The target is a protein from the Terrabacteria group, annotated as a hypoxanthine phosphoribosyltransferase. Its sequence is: MSKIDETPFQHPSEKEFARLLDFYGIPWEYEPHTFPLEYNEDGTLRAAFSPDFYLPEQDLYVELTTQSPRLNHLKNKKIRRLKELYPHINIKLLNRRDLRSLAIKYDFPDPTDTNTQKGHPRDHP

The site spans helices, strands and loops, with hydrophobic side chains alongside charged and polar ones.

The binder is a nanobody that starts as: QLQLVESGGGLVQAGGSMRLSCAASRNIFFFSMGWHRQAPGKQRELVAKIEIHDTDYADSVKGRFTISRDNTKNTVYLQMNSLKVEDTAVYYCAATNGSGKPSYWGQGTQVTVSS

Here is the predicted structure of the unmutated complex.
Amino acid sequence: MSKIDETPFQHPSEKEFARLLDFYGIPWEYEPHTFPLEYNEDGTLRAAFSPDFYLPEQDLYVELTTQSPRLNHLKNKKIRRLKELYPHINIKLLNRRDLRSLAIKYDFPDPTDTNTQKGHPRDHP
Amino acid sequence: QLQLVESGGGLVQAGGSMRLSCAASRNIFFFSMGWHRQAPGKQRELVAKIEIHDTDYADSVKGRFTISRDNTKNTVYLQMNSLKVEDTAVYYCAATNGSGKPSYWGQGTQVTVSS
Repeated sequence: MSKIDETPFQHPSEKEFARLLDFYGIPWEYEPHTFPLEYNEDGTLRAAFSPDFYLPEQDLYVELTTQSPRLNHLKNKKIRRLKELYPHINIKLLNRRDLRSLAIKYDFPDPTDTNTQKGHPRDHP
Repeated sequence: QLQLVESGGGLVQAGGSMRLSCAASRNIFFFSMGWHRQAPGKQRELVAKIEIHDTDYADSVKGRFTISRDNTKNTVYLQMNSLKVEDTAVYYCAATNGSGKPSYWGQGTQVTVSS
């Protein structure tokens, strides 16, 4: 079984992104780390953030931000806090436009489209 | 560690064209890539920047310069057309992992535009 088949992706766009990474030969790990952001007064964890992907060769976390601007506002607050607490962490956000552009450019199904079963199959070389 | 090496600079007459290349030691797909330049006695300035497909240019080069990338070759290009004497500078390739200032720089390549 392939790594993609064994990975418990939460959204179809994450699976399609992993396929793009495999096409480019870019190693990836799915949600390998959770970063504490905030603790309650009793010391228990109150808030945390788990980026969608880690790319070890790039030392880079990637977060897919395909939701509405309102919902992305809450995520952006967490990412701002992450950067304050962990200034050594590199993270890149890919929005819906970024993912759509990548899928079109490389003839992959659009990971932001809920109806992508019609994607053009192509033989790999 | 990302290493960046510029090439393609040299001497060119005003009105001419030149293409700079920036070869990267690792895949650049998820880096913000850019070209900066520093003329003698001036501060280094951003010339062009490319995200995944969005580009941005300094006003002084807009319409004359084009930044592009080839992620399969890990290379970024700067096509410079209609060159002017004021484009004379050392040109640097730069890369950013995240949303901040560039974390990686090349050593630079000299571009000299003669009248």

Residues are numbered sequentially along each chain, without an antibody numbering scheme. All structures and binding outcomes are computed predictions, untested by experiment. Every swap is made in the nanobody, on the best design so far, called the template. The first template is the starting sequence, which has no reliable pose on the target.

What does swapping phenylalanine 30 to tryptophan in CDR1 do?

Predicted affinity is lower. Neither version is placed reliably, so contacts cannot explain the difference, and the template stays.

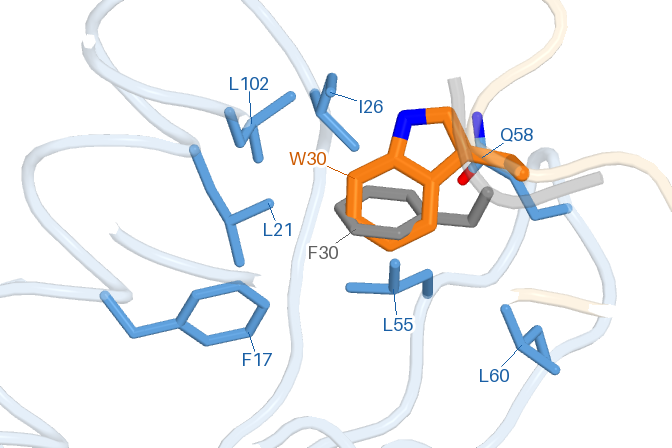
Phenylalanine 30 to tryptophan near target Phe17, Leu21 and Leu60, with the old side chain gray, the new one orange and target residues blue. Each close-up shows one of several predicted models, with close polar atoms joined by dashes; the text goes by what most predictions agree on, which may be fewer bonds.

What about its neighbor, phenylalanine 29 to tyrosine?

Predicted affinity is far higher, and this becomes the template. A credible pose appears, with Tyr29 against target Leu102 and the binder's Phe30 among hydrophobic target residues. Tyrosine keeps the ring and adds a hydroxyl, which may suit the partly polar edge of that patch.

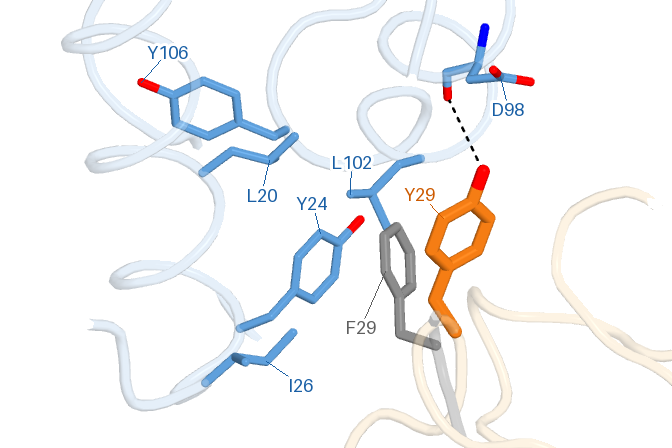
Phenylalanine 29 to tyrosine near target Tyr24, Asp98 and Leu102.

How does a design fare with phenylalanine 30 to serine, phenylalanine 31 to lysine, isoleucine 52 to methionine and histidine 53 to arginine?

Its predicted affinity is far lower, and the pose becomes uncertain. In the template, Phe30 nestles among target Phe17, Leu21, Ile26, Leu55, Leu60, Val62 and Leu94, while His53 in CDR2 hydrogen-bonds to target Asp98. Serine probably leaves that pocket unfilled, though any of the swaps could contribute.

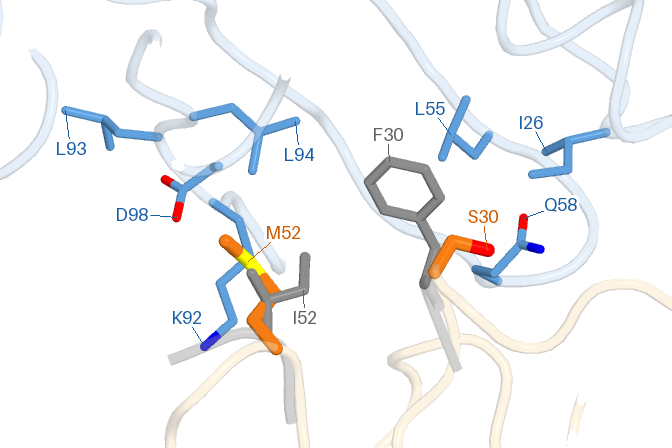
Phenylalanine 30 to serine and isoleucine 52 to methionine, overlaid on the template pose near target Leu55 and Leu94.

What follows from arginine 26 to lysine, phenylalanine 30 to tryptophan, glutamate 51 to aspartate and serine 99 to lysine?

Much lower predicted affinity follows, with no dependable pose. The template has salt bridges from Arg26 to target Glu57 and from Glu51 to target Lys92. Their replacements keep the charges but shorten the reach, and tryptophan may crowd the pocket.

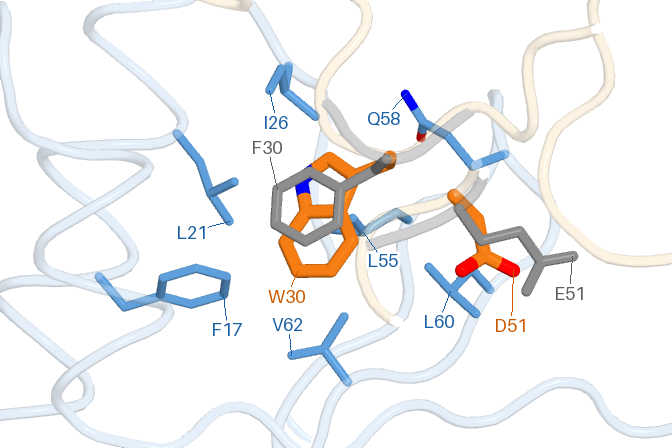
Phenylalanine 30 to tryptophan and glutamate 51 to aspartate, overlaid on the template pose with target Phe17, Leu21 and Leu60.

And arginine 26 to asparagine with glycine 98 to serine?

Predicted affinity is lower. Neutral Asn26 only grazes target Glu57, giving up the salt bridge. In CDR3, Gly98 makes backbone hydrogen bonds to target Gln58 and Asn90, whereas Ser98 simply rests against Asn90. These losses seem to outweigh a new bond from binder Asn97 to the target's Gln58 backbone.

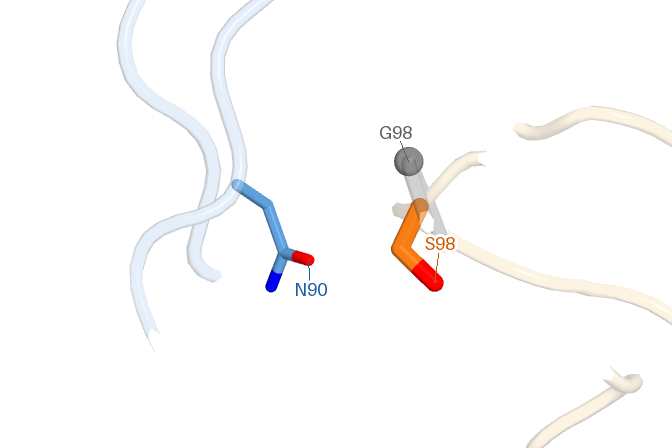
Glycine 98 to serine beside target Asn90, with the template overlaid on the new pose.

What happens with isoleucine 52 to tyrosine, aspartate 54 to tyrosine, asparagine 97 to histidine and glycine 98 to histidine?

The design has far lower predicted affinity and cannot be placed with confidence. The template's Ile52 lies against target Lys92 and Leu94, and its Gly98 sits close to the target backbone. Rings may be too bulky at these spots.

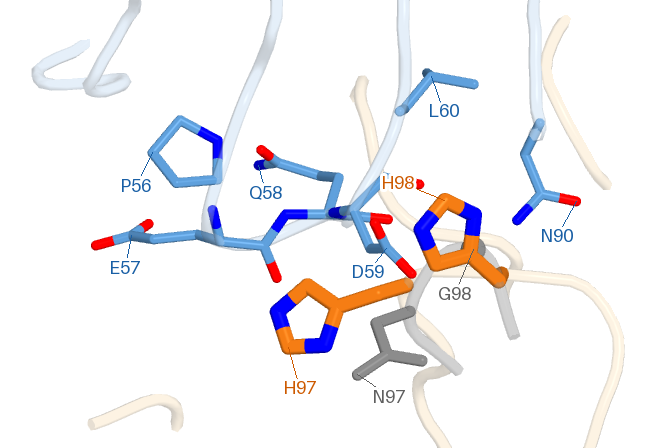
Asparagine 97 to histidine and glycine 98 to histidine, overlaid on the template pose near target Gln58 and Asn90.

How does asparagine 27 to alanine do alone?

Predicted affinity comes out lower. Asn27 in CDR1 touches target Tyr24 and Ile26, but the shorter alanine reaches only Ile26. The pose shifts, trading contacts elsewhere, which suggests that asparagine helps seat the loop.

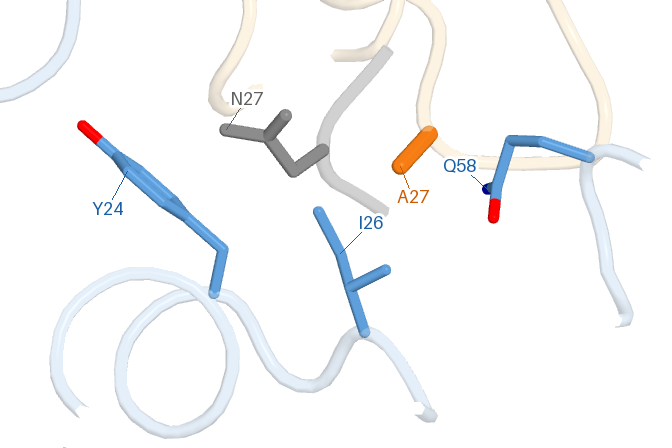
Asparagine 27 to alanine near target Tyr24, Ile26 and Gln58.

What about aspartate 54 to phenylalanine in CDR2?

Predicted affinity is much lower, and no reliable pose remains. Asp54 has no steady target contact in this template, so lost contacts do not explain it. A negative charge may be more welcome than a hydrophobic ring near target Lys92.

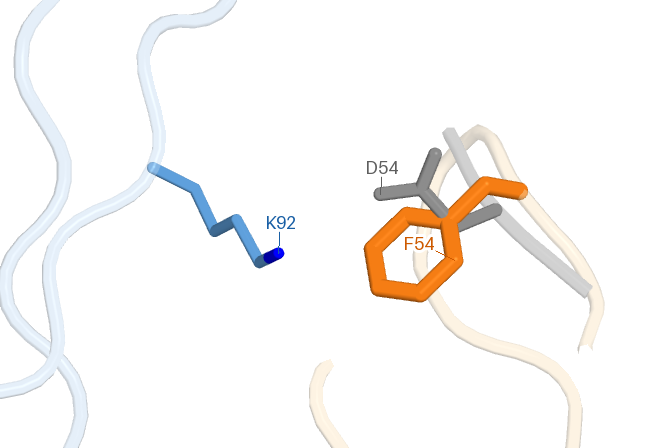
Aspartate 54 to phenylalanine, overlaid on the template pose near target Lys92.

What comes of arginine 26 to proline, phenylalanine 30 to isoleucine, isoleucine 52 to glutamate and serine 99 to threonine?

The result is far lower predicted affinity and an uncertain pose. Proline cannot form the salt bridge to target Glu57, isoleucine may underfill the pocket, and glutamate would bring a charge beside target Leu94. Their separate effects are unknown.

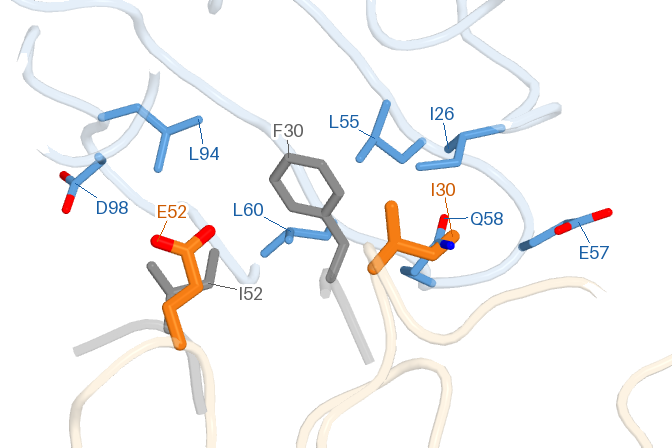
Phenylalanine 30 to isoleucine and isoleucine 52 to glutamate, overlaid on the template pose near target Leu60 and Leu94.

How do isoleucine 28 to valine and glycine 98 to alanine fare together?

Predicted affinity is higher, and both enter the template. Ala98 keeps the backbone bond to target Gln58 and exchanges the one to Asn90 for packing against target Leu60 and Asn90. Binder Ser99 gains a hydrogen bond to target Asp59. The added methyl plausibly fills a small gap, although position 28, without steady contact before or after, could help indirectly.

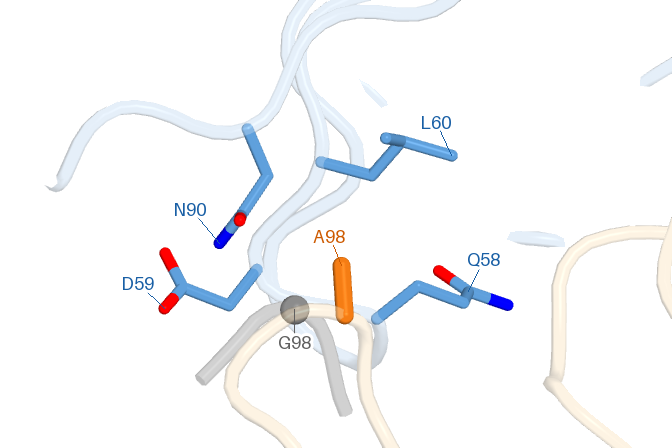
Glycine 98 to alanine near target Gln58, Asp59, Leu60 and Asn90.

What do arginine 26 to tyrosine and phenylalanine 31 to histidine do?

They give far lower predicted affinity, with no trustworthy pose. Tyrosine lacks the charge that pairs Arg26 with target Glu57, and histidine may poorly replace Phe31's packing against target Glu57 and Gln58.

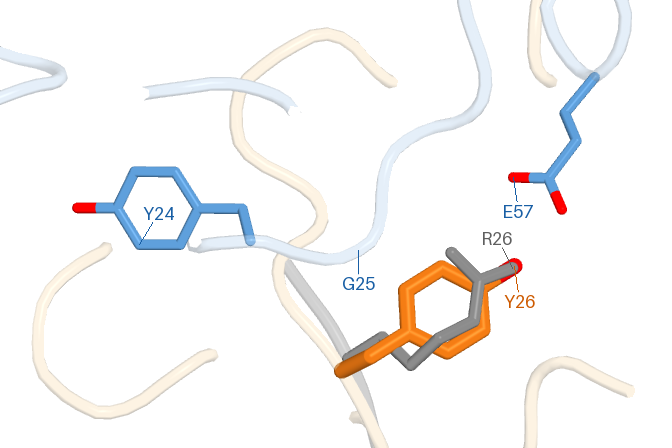
Arginine 26 to tyrosine, overlaid on the template pose near target Tyr24 and Glu57.

And glutamate 51 to aspartate, isoleucine 52 to leucine, alanine 98 to serine and serine 99 to arginine?

Predicted affinity is far lower. Asp51 still pairs with target Lys92, and Leu52 still meets target Leu94. Ser98 adds hydrogen bonds but leaves target Leu60, while Arg99 loses serine's bonds to target Asp59 and Asn90. The extra polar contacts apparently do not compensate.

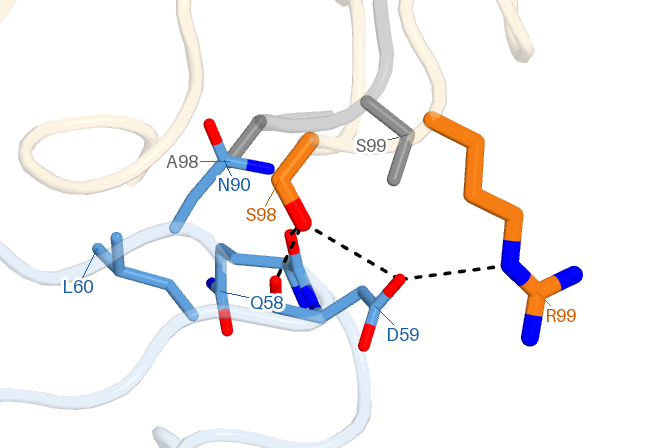
Alanine 98 to serine and serine 99 to arginine near target Asp59, Leu60 and Asn90.

What happens with asparagine 27 to phenylalanine, tyrosine 29 to tryptophan, phenylalanine 30 to valine and alanine 98 to histidine?

This design has much lower predicted affinity and no settled pose. The template's Tyr29 hydrogen-bonds to the backbone of target Asp98, which tryptophan may not reproduce. Valine may also be too small for the pocket, and histidine too large for alanine's place.

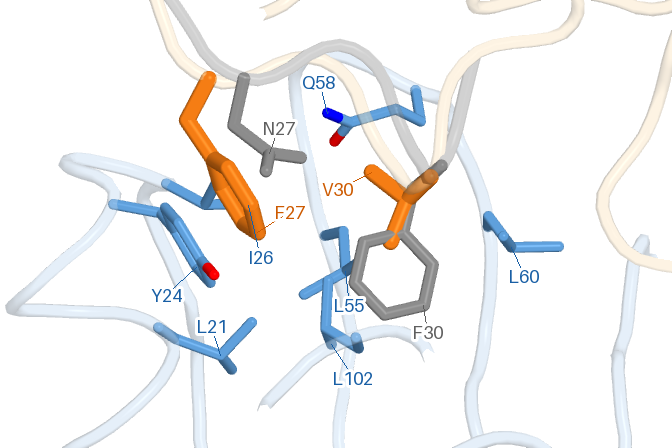
Phenylalanine 30 to valine and asparagine 27 to phenylalanine, overlaid on the template pose near target Leu21, Tyr24 and Ile26.

What does phenylalanine 31 to histidine do by itself?

It makes predicted affinity far lower. His31 still touches target Gln58 but no longer Glu57. The larger, nonpolar phenyl ring probably covers this loop better, though the contact change is modest for so large a drop.

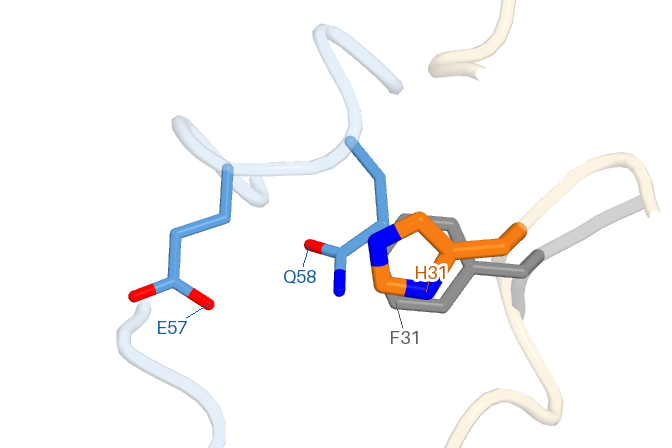
Phenylalanine 31 to histidine beside target Glu57 and Gln58.

How about asparagine 27 to isoleucine, phenylalanine 30 to tryptophan, phenylalanine 31 to tyrosine and isoleucine 52 to valine?

Predicted affinity is much lower, and the placement is unreliable. All four original residues lie against the target, so keeping rings aromatic and chains hydrophobic may not preserve their fit.

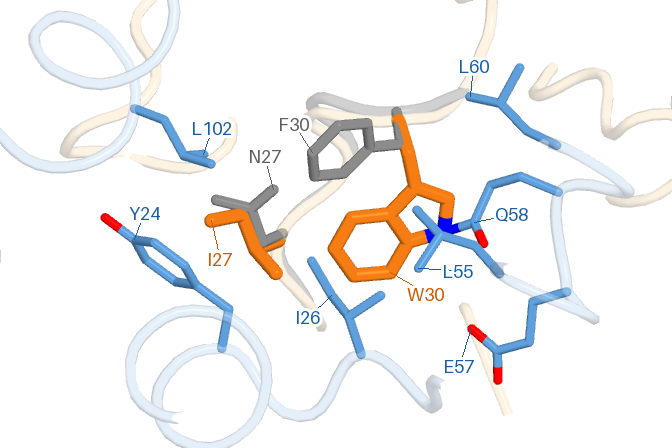
Phenylalanine 30 to tryptophan and asparagine 27 to isoleucine, overlaid on the template pose near target Tyr24, Ile26 and Leu60.

What follows from serine 32 to isoleucine, threonine 55 to isoleucine, asparagine 97 to serine and proline 102 to lysine?

Predicted affinity is higher, and all four join the template. Ser97 rests against target Gln58 as asparagine does, and the other three positions have no steady contact before or after. Elsewhere, binder Asp54 gains a salt bridge to target Lys92, Glu51 adds packing against that lysine, and Ser99 against target Asp59. The swaps may act by adjusting the loops, but none can be singled out.

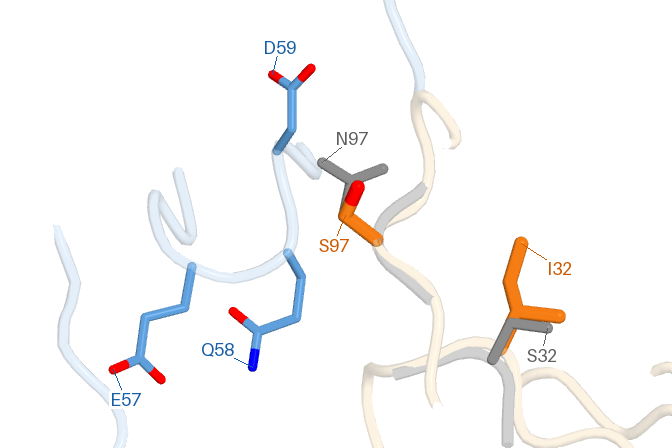
Asparagine 97 to serine and serine 32 to isoleucine, with target Glu57, Gln58 and Asp59.

How does a design fare with arginine 26 to tyrosine, glutamate 51 to aspartate, aspartate 54 to asparagine and serine 99 to threonine?

Its predicted affinity is far lower. Asp51 keeps its salt bridge and Thr99 its hydrogen bond, but Tyr26 and Asn54 merely brush target Glu57 and Lys92, respectively. Losing those charge pairs is the likeliest cause.

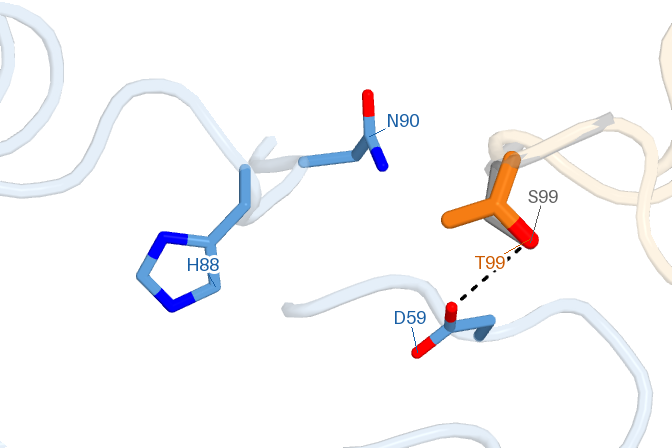
Serine 99 to threonine near target Asp59, His88 and Asn90.

What about phenylalanine 30 to histidine with isoleucine 52 to histidine?

Much lower predicted affinity results, without a convincing pose. Both original side chains touch target Leu94, and polar rings probably suit this hydrophobic surface poorly.

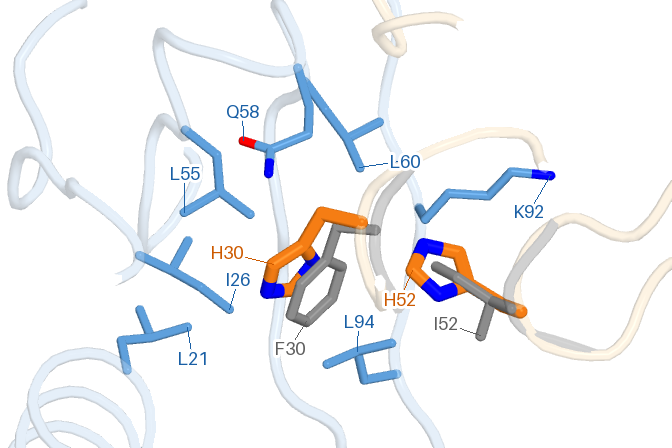
Phenylalanine 30 to histidine and isoleucine 52 to histidine, overlaid on the template pose near target Leu60, Lys92 and Leu94.

The best design overall carries Val28, Tyr29, Ile32, Ile55, Ser97, Ala98 and Lys102, with a confidently modelled interface and far higher predicted affinity than the start. Its sequence is: QLQLVESGGGLVQAGGSMRLSCAASRNVYFFIMGWHRQAPGKQRELVAKIEIHDIDYADSVKGRFTISRDNTKNTVYLQMNSLKVEDTAVYYCAATSASGKKSYWGQGTQVTVSS

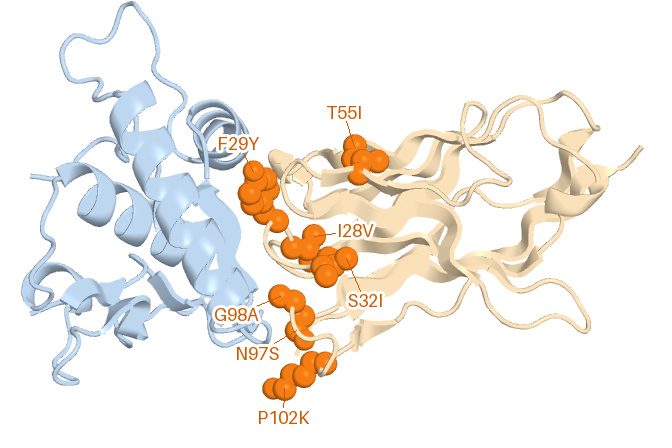
The final complex, with the target pale blue, the binder pale orange and side chains that differ from the start as orange spheres.

So what does this target want from a binder?

The predictions favor a CDR1 with Phe30 in the hydrophobic pocket, Tyr29 against target Leu102, Phe31 over target Glu57 and Gln58, and Asn27 beside target Tyr24. Around these they favor complementary charges: Arg26 for target Glu57, and Glu51 and Asp54 for target Lys92. The binder's Ile52 covers target Leu94, its His53 bonds to target Asp98, and framework Thr72 meets target Lys105. In CDR3, small residues at 97 to 99 fit along target Gln58, Asp59 and Leu60.

The predictions disfavor designs that resize position 30 or make it polar, put histidine at 31, remove the charge pairs or add bulk at 98 and 99. Much of that evidence comes from combined swaps, so it is firmest at positions 27, 29, 31 and 54, where single swaps can be read against a modelled interface.